The target is a DUF1496 domain-containing protein from Pseudomonadota.

Target sequence: MIRGLLLVAAMGGATASDDAKDLAKALAGRTPGKPETCVSPSRVGAPQVIGDHTLLYRDGGRIWRNDLPDGCPGLDDDAIVVTEVYGGQLCRNDQFYTLERTGSTIPGPRCRLGSFVPWDKPR

Starting minibinder: VEIILYSEYVRFARRDENGVTVFVFVDEDETDEEIYETLKRVFNRLKEEGKDLDYINIIFINRKKQ

Predicted structure:
């Protein structure tokens, strides 16, 4: 009788594969356009968080995809995103940090936004 | 859902399909400690109002012109 260790590759954890699937689902049917430096914070909604590298801001029928050039430790679906905006626009290289919804109110490390890539449905 | 906080700063909250965004207007000379105290007040208010919020976003807007 062999008590061999059968390693079964579990395909269900929160991994880069899950993030890619969530991103593809959010952007389904859309194509990317020309990156922009800034967007209006009054036009966009709360960003959807994809892993710790991507924020999606909805602006009517458009989704602005912002890939974080340095990633953001501590960013996840439960994090509160706190962004400091100067000049009335939300721009590339603007800094943000995260806060936990429960427990500590100590801010996480500063992270920075990348460019905003519009993803629109074809018409 | 609108969330209005008593402060010398004008604050708005706007609910959208992903969650809530809170806009906090700060003067250019606000310190990190003052911003942090404002955040604590905003968090306490959100806890009172915050059923069904998927994402919470806080935007600090500097009132100084570029």
């Amino acid at each position: 009788m062999i008590r061999g260790l059968l390693l079964v590759a579990a395909m269900g954890g929160a991994t880069a594969s899950d993030d890619a699937k969530d991103l593809a689902k959010a952007l389904a049917g859309r194509t990317p356009g020309k990156p922009e430096t800034c967007v209006s914070p009054s036009r966009v909604g709360a960003p959807q968080v994809i892993g710790d590298h991507t924020l999606l801001y909805r602006d009517g029928g458009r989704i602005w995809r912002n890939d974080l050039p340095d990633g953001c430790p501590g960013l996840d679906d439960d994090a509160i995103v706190v962004t400091e905006v100067y000049g009335g626009q939300l721009c590339r290289n603007d800094q943000f940090y995260t806060l936990e919804r429960t427990g500590s109110t100590i801010p996480g490390p500063r992270c920075r936004l990348g460019s905003f890539v519009p993803w629109d449905k074809p018409r | 859902v609108e969330i209005i906080l008593y402060s010398e700063y004008v604050r708005f909250a706007r609910r959208d399909e992903n969650g809530v965004t809170v806009f906090v207007f700060v003067d250019e000379d606000e310190t990190d400690e003052e911003i942090y105290e404002t955040l604590k007040r905003v968090f306490n208010r959100l806890k009172e109002e915050g059923k069904d919020l998927d994402y919470i976003n806080i935007i600090f807007i500097n009132r100084k012109k570029q």

All structures and binding outcomes here are computed predictions, not measurements.

## Mutant 1

The binder's aspartate 32 goes to glutamate, isoleucine 35 to lysine and asparagine 62 to leucine. Of the starting design and this mutant, the better predicted binder is the mutant. Helix positions 32 and 35, previously without steady contacts, now form salt bridges with target Arg110 and Glu84, respectively. These plausibly outweigh the like charge each also has nearby. Leu62, on the third strand, keeps the backbone hydrogen bond to target Val85 and the packing on Tyr86. This mutant becomes the incumbent.

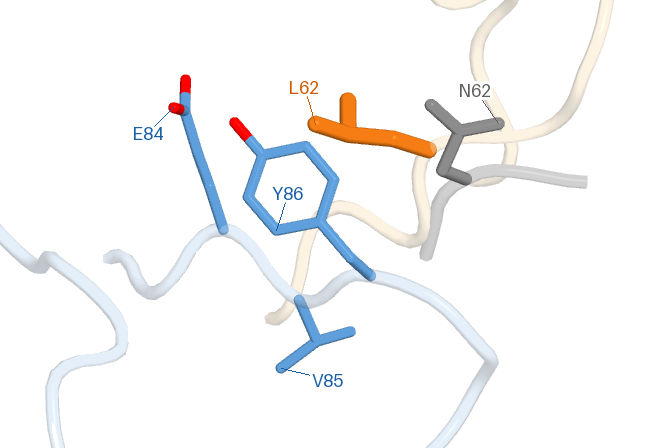
Asparagine 62 to leucine beside target Glu84, Val85 and Tyr86, with the old side chain gray, the new one orange and the target blue. These views use one predicted model apiece and draw its polar contacts as dashes; the text follows the consensus of the predictions, so the two can differ.

## Mutant 2

Asparagine 18 to serine with isoleucine 58 to leucine is flagged as probably far looser than the incumbent, with no reliable pose predicted. Loop residue Asn18 hydrogen-bonds to the backbone of target Ala46, which shorter serine may not reach. Ile58 pairs with target Val81 and Thr83 and packs against Ile80 and Val82; leucine lacks its strand-favoring beta branch.

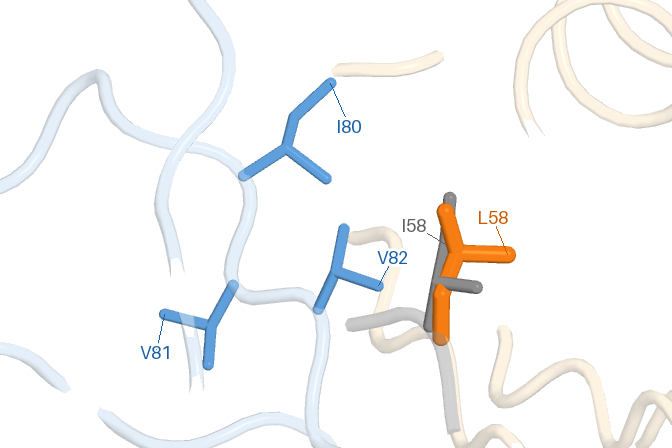
Isoleucine 58 to leucine near target Ile80, Val81 and Val82.

## Mutant 3

Aspartate 16 to valine with asparagine 18 to aspartate appears to impair predicted binding. Both original residues, at the end of the first strand and in the following loop, hydrogen-bond to the backbone of target Ala46. Neither replacement holds a steady contact, perhaps because valine's side chain cannot hydrogen-bond and aspartate's is no donor. The pose shifts, and binder Glu17 loses its salt bridge to target Arg58.

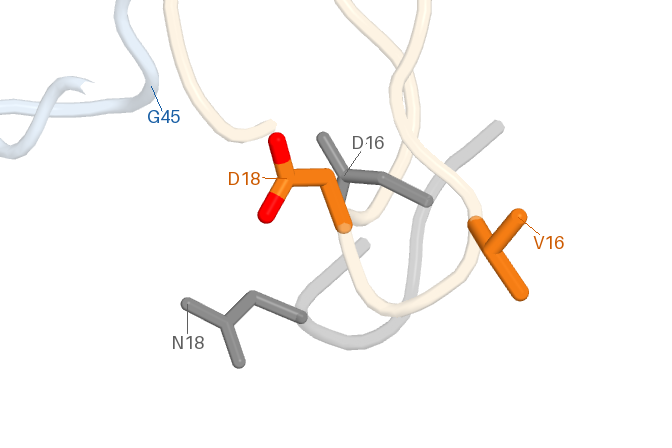
Aspartate 16 to valine and asparagine 18 to aspartate near target Gly45, with the old binder overlaid on the new pose.

## Mutant 4

Phenylalanines 43 and 60 both go to tyrosine. The incumbent is by far the better predicted binder, and the mutant has no dependable pose. Helical Phe43 rests on target Ile80 and Arg101, and strand residue Phe60 on Val82 and Glu84. Either site may lack room or a partner for a hydroxyl.

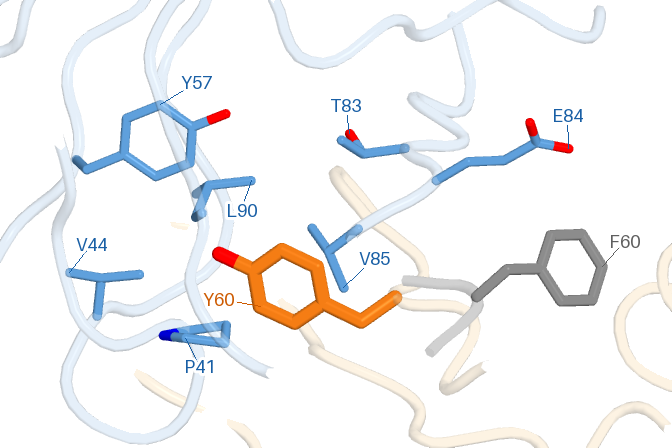
Phenylalanine 60 to tyrosine, overlaid on the earlier pose, near target Thr83, Glu84 and Val85.

## Mutant 5

Isoleucine 56 to alanine with isoleucine 58 to valine is predicted to be about indistinguishable from the incumbent, which stays. Ala56, just before the third strand, gives up packing on target Ile80 and Arg101 but keeps its backbone bond to Val81. Val58, still beta-branched, loses target Ile80 but retains Val82 and the strand pairing. Backbone bonds seem to matter more here than bulk.

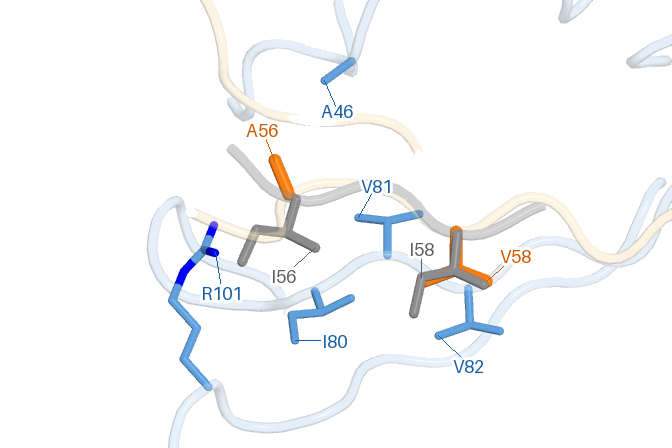
Isoleucine 56 to alanine and isoleucine 58 to valine near target Ile80, Val81, Val82 and Arg101.

## Mutant 6

Lysine 40 to arginine, tyrosine 55 to glycine and isoleucine 56 to leucine together appear to leave modelled binding about unchanged. Helix position 40 still packs on target Thr105. In the loop, Gly55 sheds the ring's contacts with target Gln48, Val49 and Asp77, while Leu56 keeps only Ile80. The tyrosine looks dispensable, but the incumbent stands.

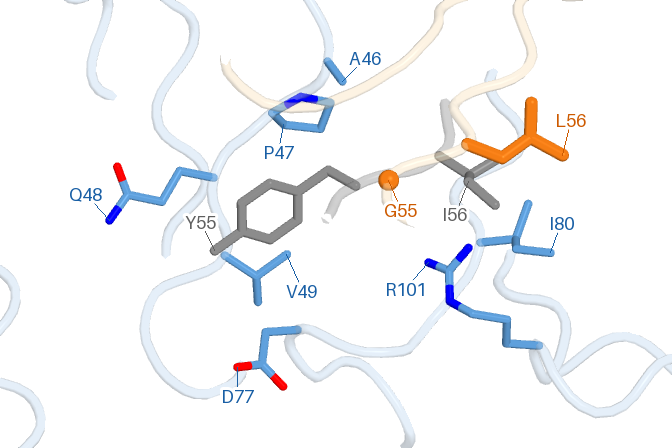
Tyrosine 55 to glycine and isoleucine 56 to leucine near target Gln48, Val49, Asp77 and Ile80.

## Mutant 7

Threonine 21 goes to glutamine and leucine 53 to phenylalanine. The predictions favor the incumbent. Thr21, on the second strand, grazes target Gly45 and Ala46, and loop residue Leu53 bonds through its backbone to Arg101. The mutant docks differently, with Gln21 at target Val85 and Phe53 on Tyr86, so the larger side chains may not suit the original arrangement.

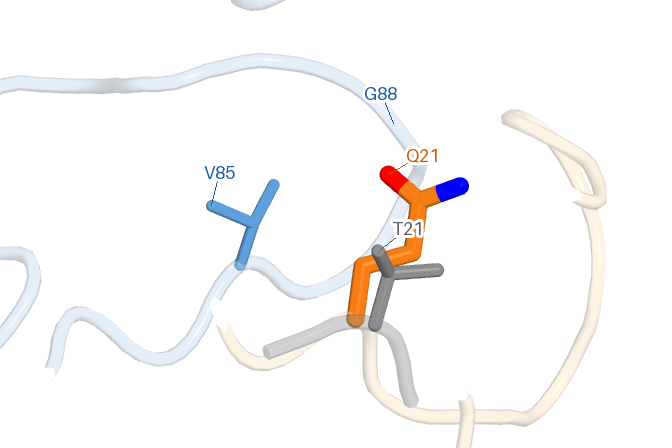
Threonine 21 to glutamine near target Val85 and Gly88, with the old binder overlaid on the new pose.

## Mutant 8

Arginine 14 to leucine with leucine 62 to glutamine is flagged as probably looser than the incumbent, and its predicted pose is uncertain. Leucine cannot reproduce the hydrogen bond from Arg14, on the first strand, to the backbone of target Ser42. Gln62 may also pack less well on target Tyr86, though the starting design has a polar residue there too.

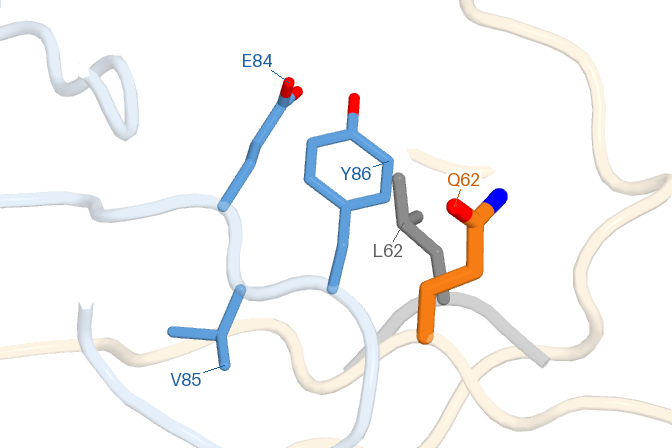
Leucine 62 to glutamine beside target Glu84, Val85 and Tyr86.

## Mutant 9

Tyrosine 55 to glycine with isoleucine 61 to methionine appears to improve predicted binding. Gly55 again gives up the ring's packing and only brushes target Arg101. On the third strand, flexible Met61 extends the contact with target Val85 to Pro41 and Gly88. That reach is a plausible source of the gain, although neither substitution is tested alone. Both carry forward.

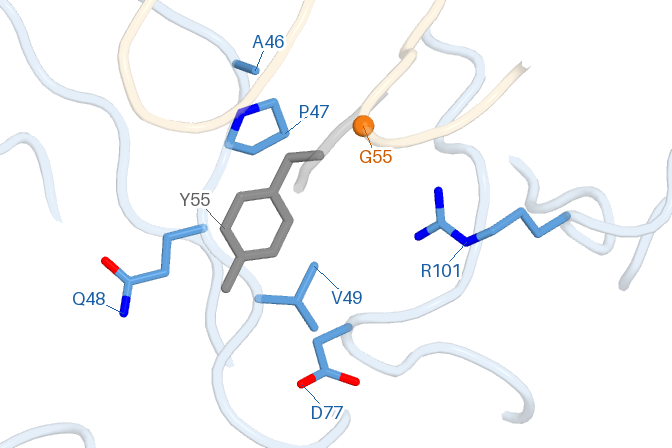
Tyrosine 55 to glycine near target Gln48, Val49, Asp77 and Arg101.

## Mutant 10

Tyrosine 36 goes to methionine, lysine 47 to arginine and aspartate 54 to alanine. The mutant is predicted to bind better than the incumbent. On the helix, Met36 packs on target Tyr97 and Thr105, where tyrosine only skimmed Thr105, and Arg47 adds a hydrogen bond to the backbone of Thr102. Loop residue Ala54 settles against target Asp78 and Arg101, possibly helped by losing its negative charge near Asp78. All three are kept.

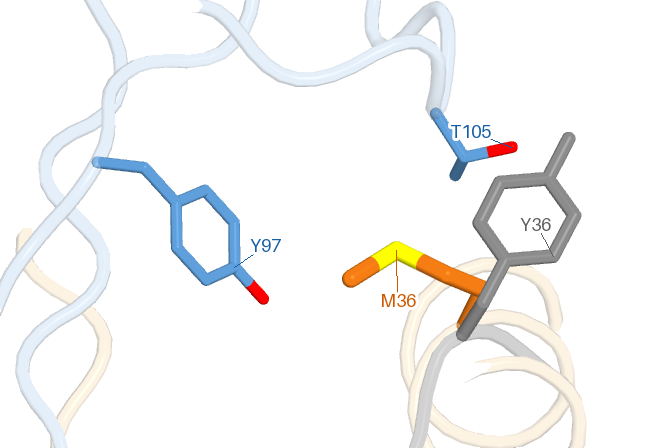
Tyrosine 36 to methionine beside target Tyr97 and Thr105.

## Mutant 11

Leucine 39 to proline, aspartate 52 to asparagine and isoleucine 58 to leucine are flagged together as probably far looser, with no credible predicted pose. Proline likely disrupts the helix where Leu39 meets target Val82. Neutral Asn52 cannot keep the loop's salt bridge to target Arg101. Leu58 features in a second large loss, again not alone.

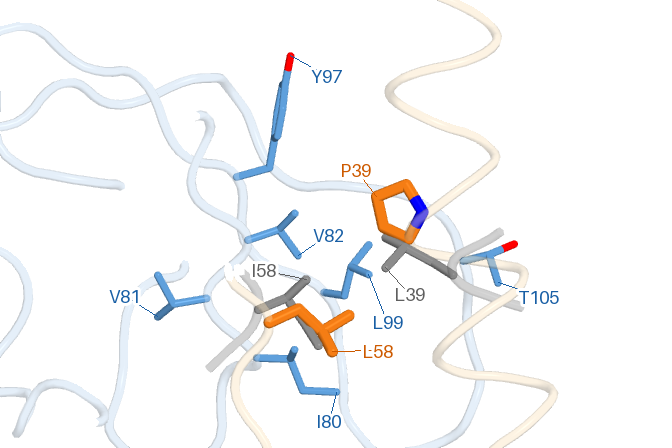
Leucine 39 to proline and isoleucine 58 to leucine near target Ile80, Val82, Tyr97 and Leu99.

## Mutant 12

Valine 20 to arginine with valine 24 to isoleucine appears to impair modelled binding severely. Of these second-strand residues, Val20 only grazes target Ala46 and Val24 has no steady contact. The mutant adopts another pose, with Arg20 on target Glu84 and Tyr86 and Ile24 on Val82. These new contacts apparently fail to compensate for leaving the original arrangement.

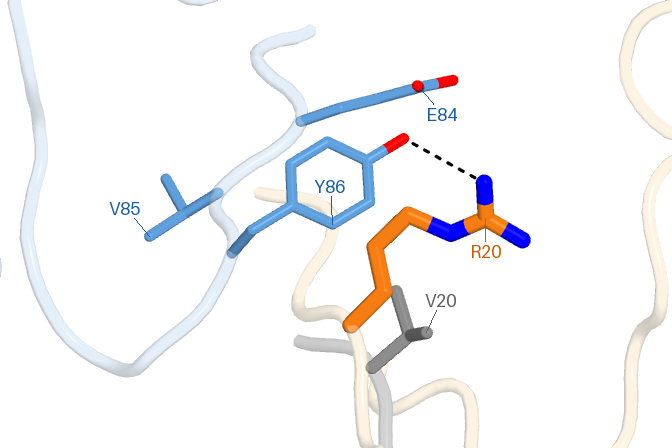
Valine 20 to arginine near target Glu84, Val85 and Tyr86, with the old binder overlaid on the new pose.

## Mutant 13

Threonine 38 and lysine 51 both go to isoleucine. The predictions favor the mutant, which becomes the incumbent. Neither helix position 38 nor loop position 51 steadily touches the target before or after, so contacts do not explain the gain.

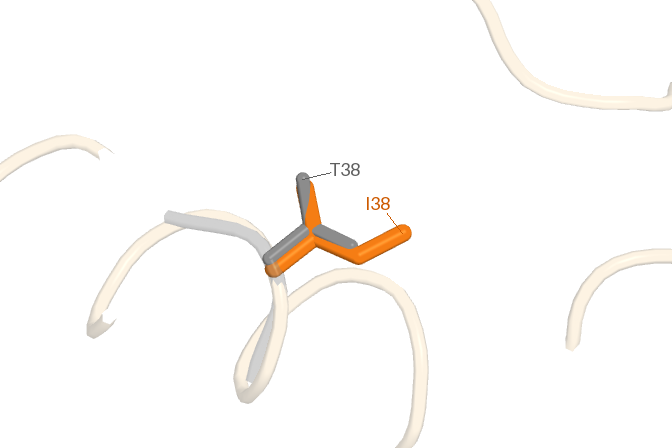
Threonine 38 to isoleucine, with no target residue close enough to draw.

## Mutant 14

Isoleucine 56 to methionine, isoleucine 58 to serine and isoleucine 59 to methionine are flagged as probably far looser than the incumbent. The pose shifts: Met56 trades target Val81 for Arg101, Ser58 loses Val82 and Thr83, and Met59 leaves Val85 for Ala46, Pro47 and Tyr57. Binder Asp16 and Asn18 also lose their bonds to target Ala46. Removing beta-branched residues may let the strand slip.

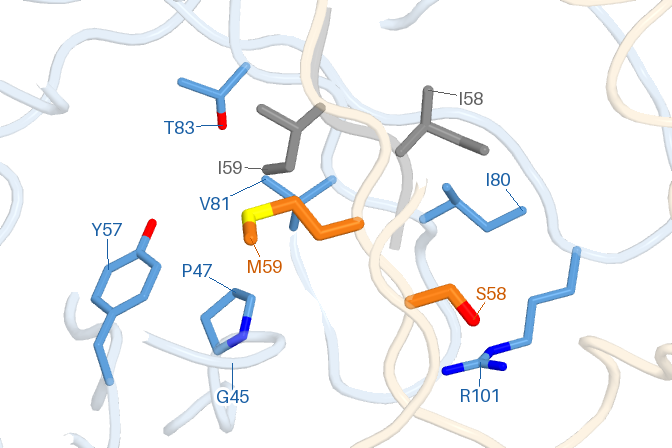
Isoleucine 58 to serine and isoleucine 59 to methionine near target Pro47, Tyr57, Ile80 and Val81, with the old binder overlaid on the new pose.

## Mutant 15

Alanine 13 to valine with isoleucine 56 to leucine appears to have little effect on predicted binding. First-strand position 13 remains without steady contact. Leu56 keeps the backbone bond to target Val81 and adds packing on Ile80, without evident benefit. The incumbent stays.

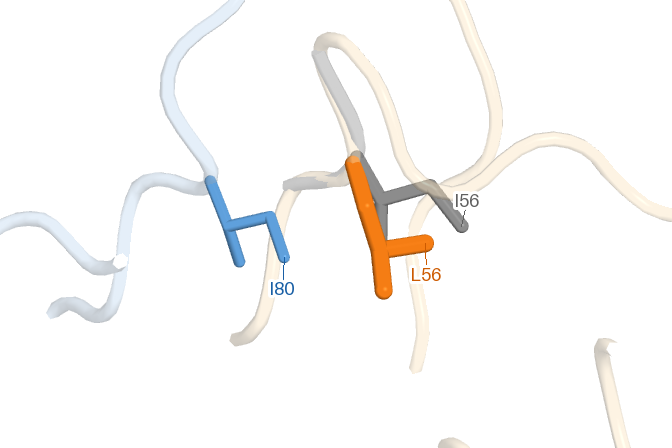
Isoleucine 56 to leucine beside target Ile80.

## Mutant 16

Threonine 21 goes to methionine, arginine 47 to tyrosine and isoleucine 56 to leucine. The incumbent is the better predicted binder. Met21 replaces threonine's hydrogen bond to target Ala46 with packing on Gly45 and Ala46. Tyr47 still bonds to target Thr102, and Leu56 again touches Ile80. Since Leu56 is tolerated earlier, suspicion falls on the bulk at 21 or the lost charge at 47.

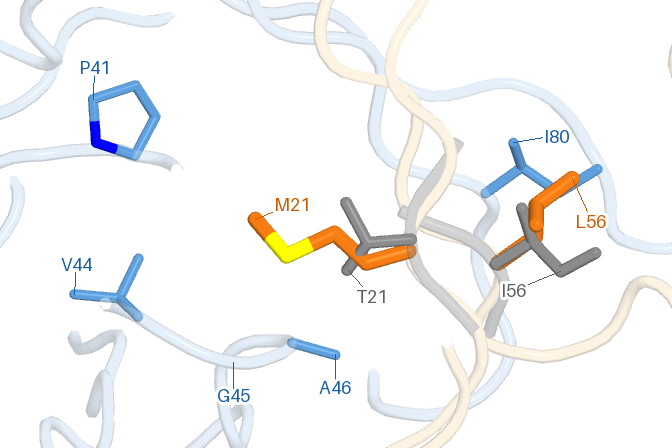
Threonine 21 to methionine and isoleucine 56 to leucine near target Gly45, Ala46 and Ile80.

## What the target wants

The best design is mutant 13, which also carries the substitutions of mutants 1, 9 and 10. It has a confidently modelled interface and is predicted to bind far better than the starting design.

Final sequence: VEIILYSEYVRFARRDENGVTVFVFVDEDETEEEKMEILKRVFNRLREEGIDLAGINIIFMLRKKQ

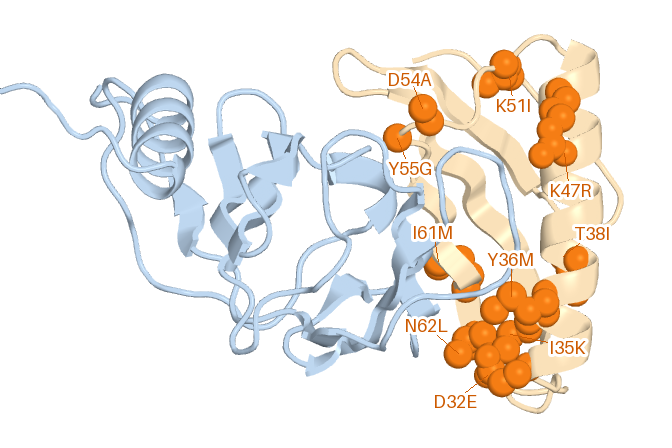
The final complex, with the target pale blue, the binder pale orange and side chains that differ from the start as orange spheres.

The predictions favor a binder strand that pairs with target Val81, Thr83 and Val85. Along it, they prefer beta-branched isoleucine or valine at binder position 58, isoleucine at 59, phenylalanine at 60, methionine at 61 and leucine at 62. Position 56 accepts alanine or leucine, and 55 needs no side chain.

On the binder's helix, they favor nonpolar Met36, Leu39 and Phe43 over target Ile80, Val82, Tyr97, Leu99 and Thr105. Around these, Glu32 and Lys35 complement target Arg110 and Glu84, and Arg47 reaches Thr102. The exposed backbone at target Ser42 and Ala46 suits the binder's polar Arg14, Asp16, Asn18 and Thr21.

The predictions disfavor mutants that remove those polar groups, enlarge positions 20 or 21, put proline in the helix, add hydroxyls at 43 and 60, or place leucine or serine at 58. Every substitution comes with others, so these preferences for individual positions remain inferences.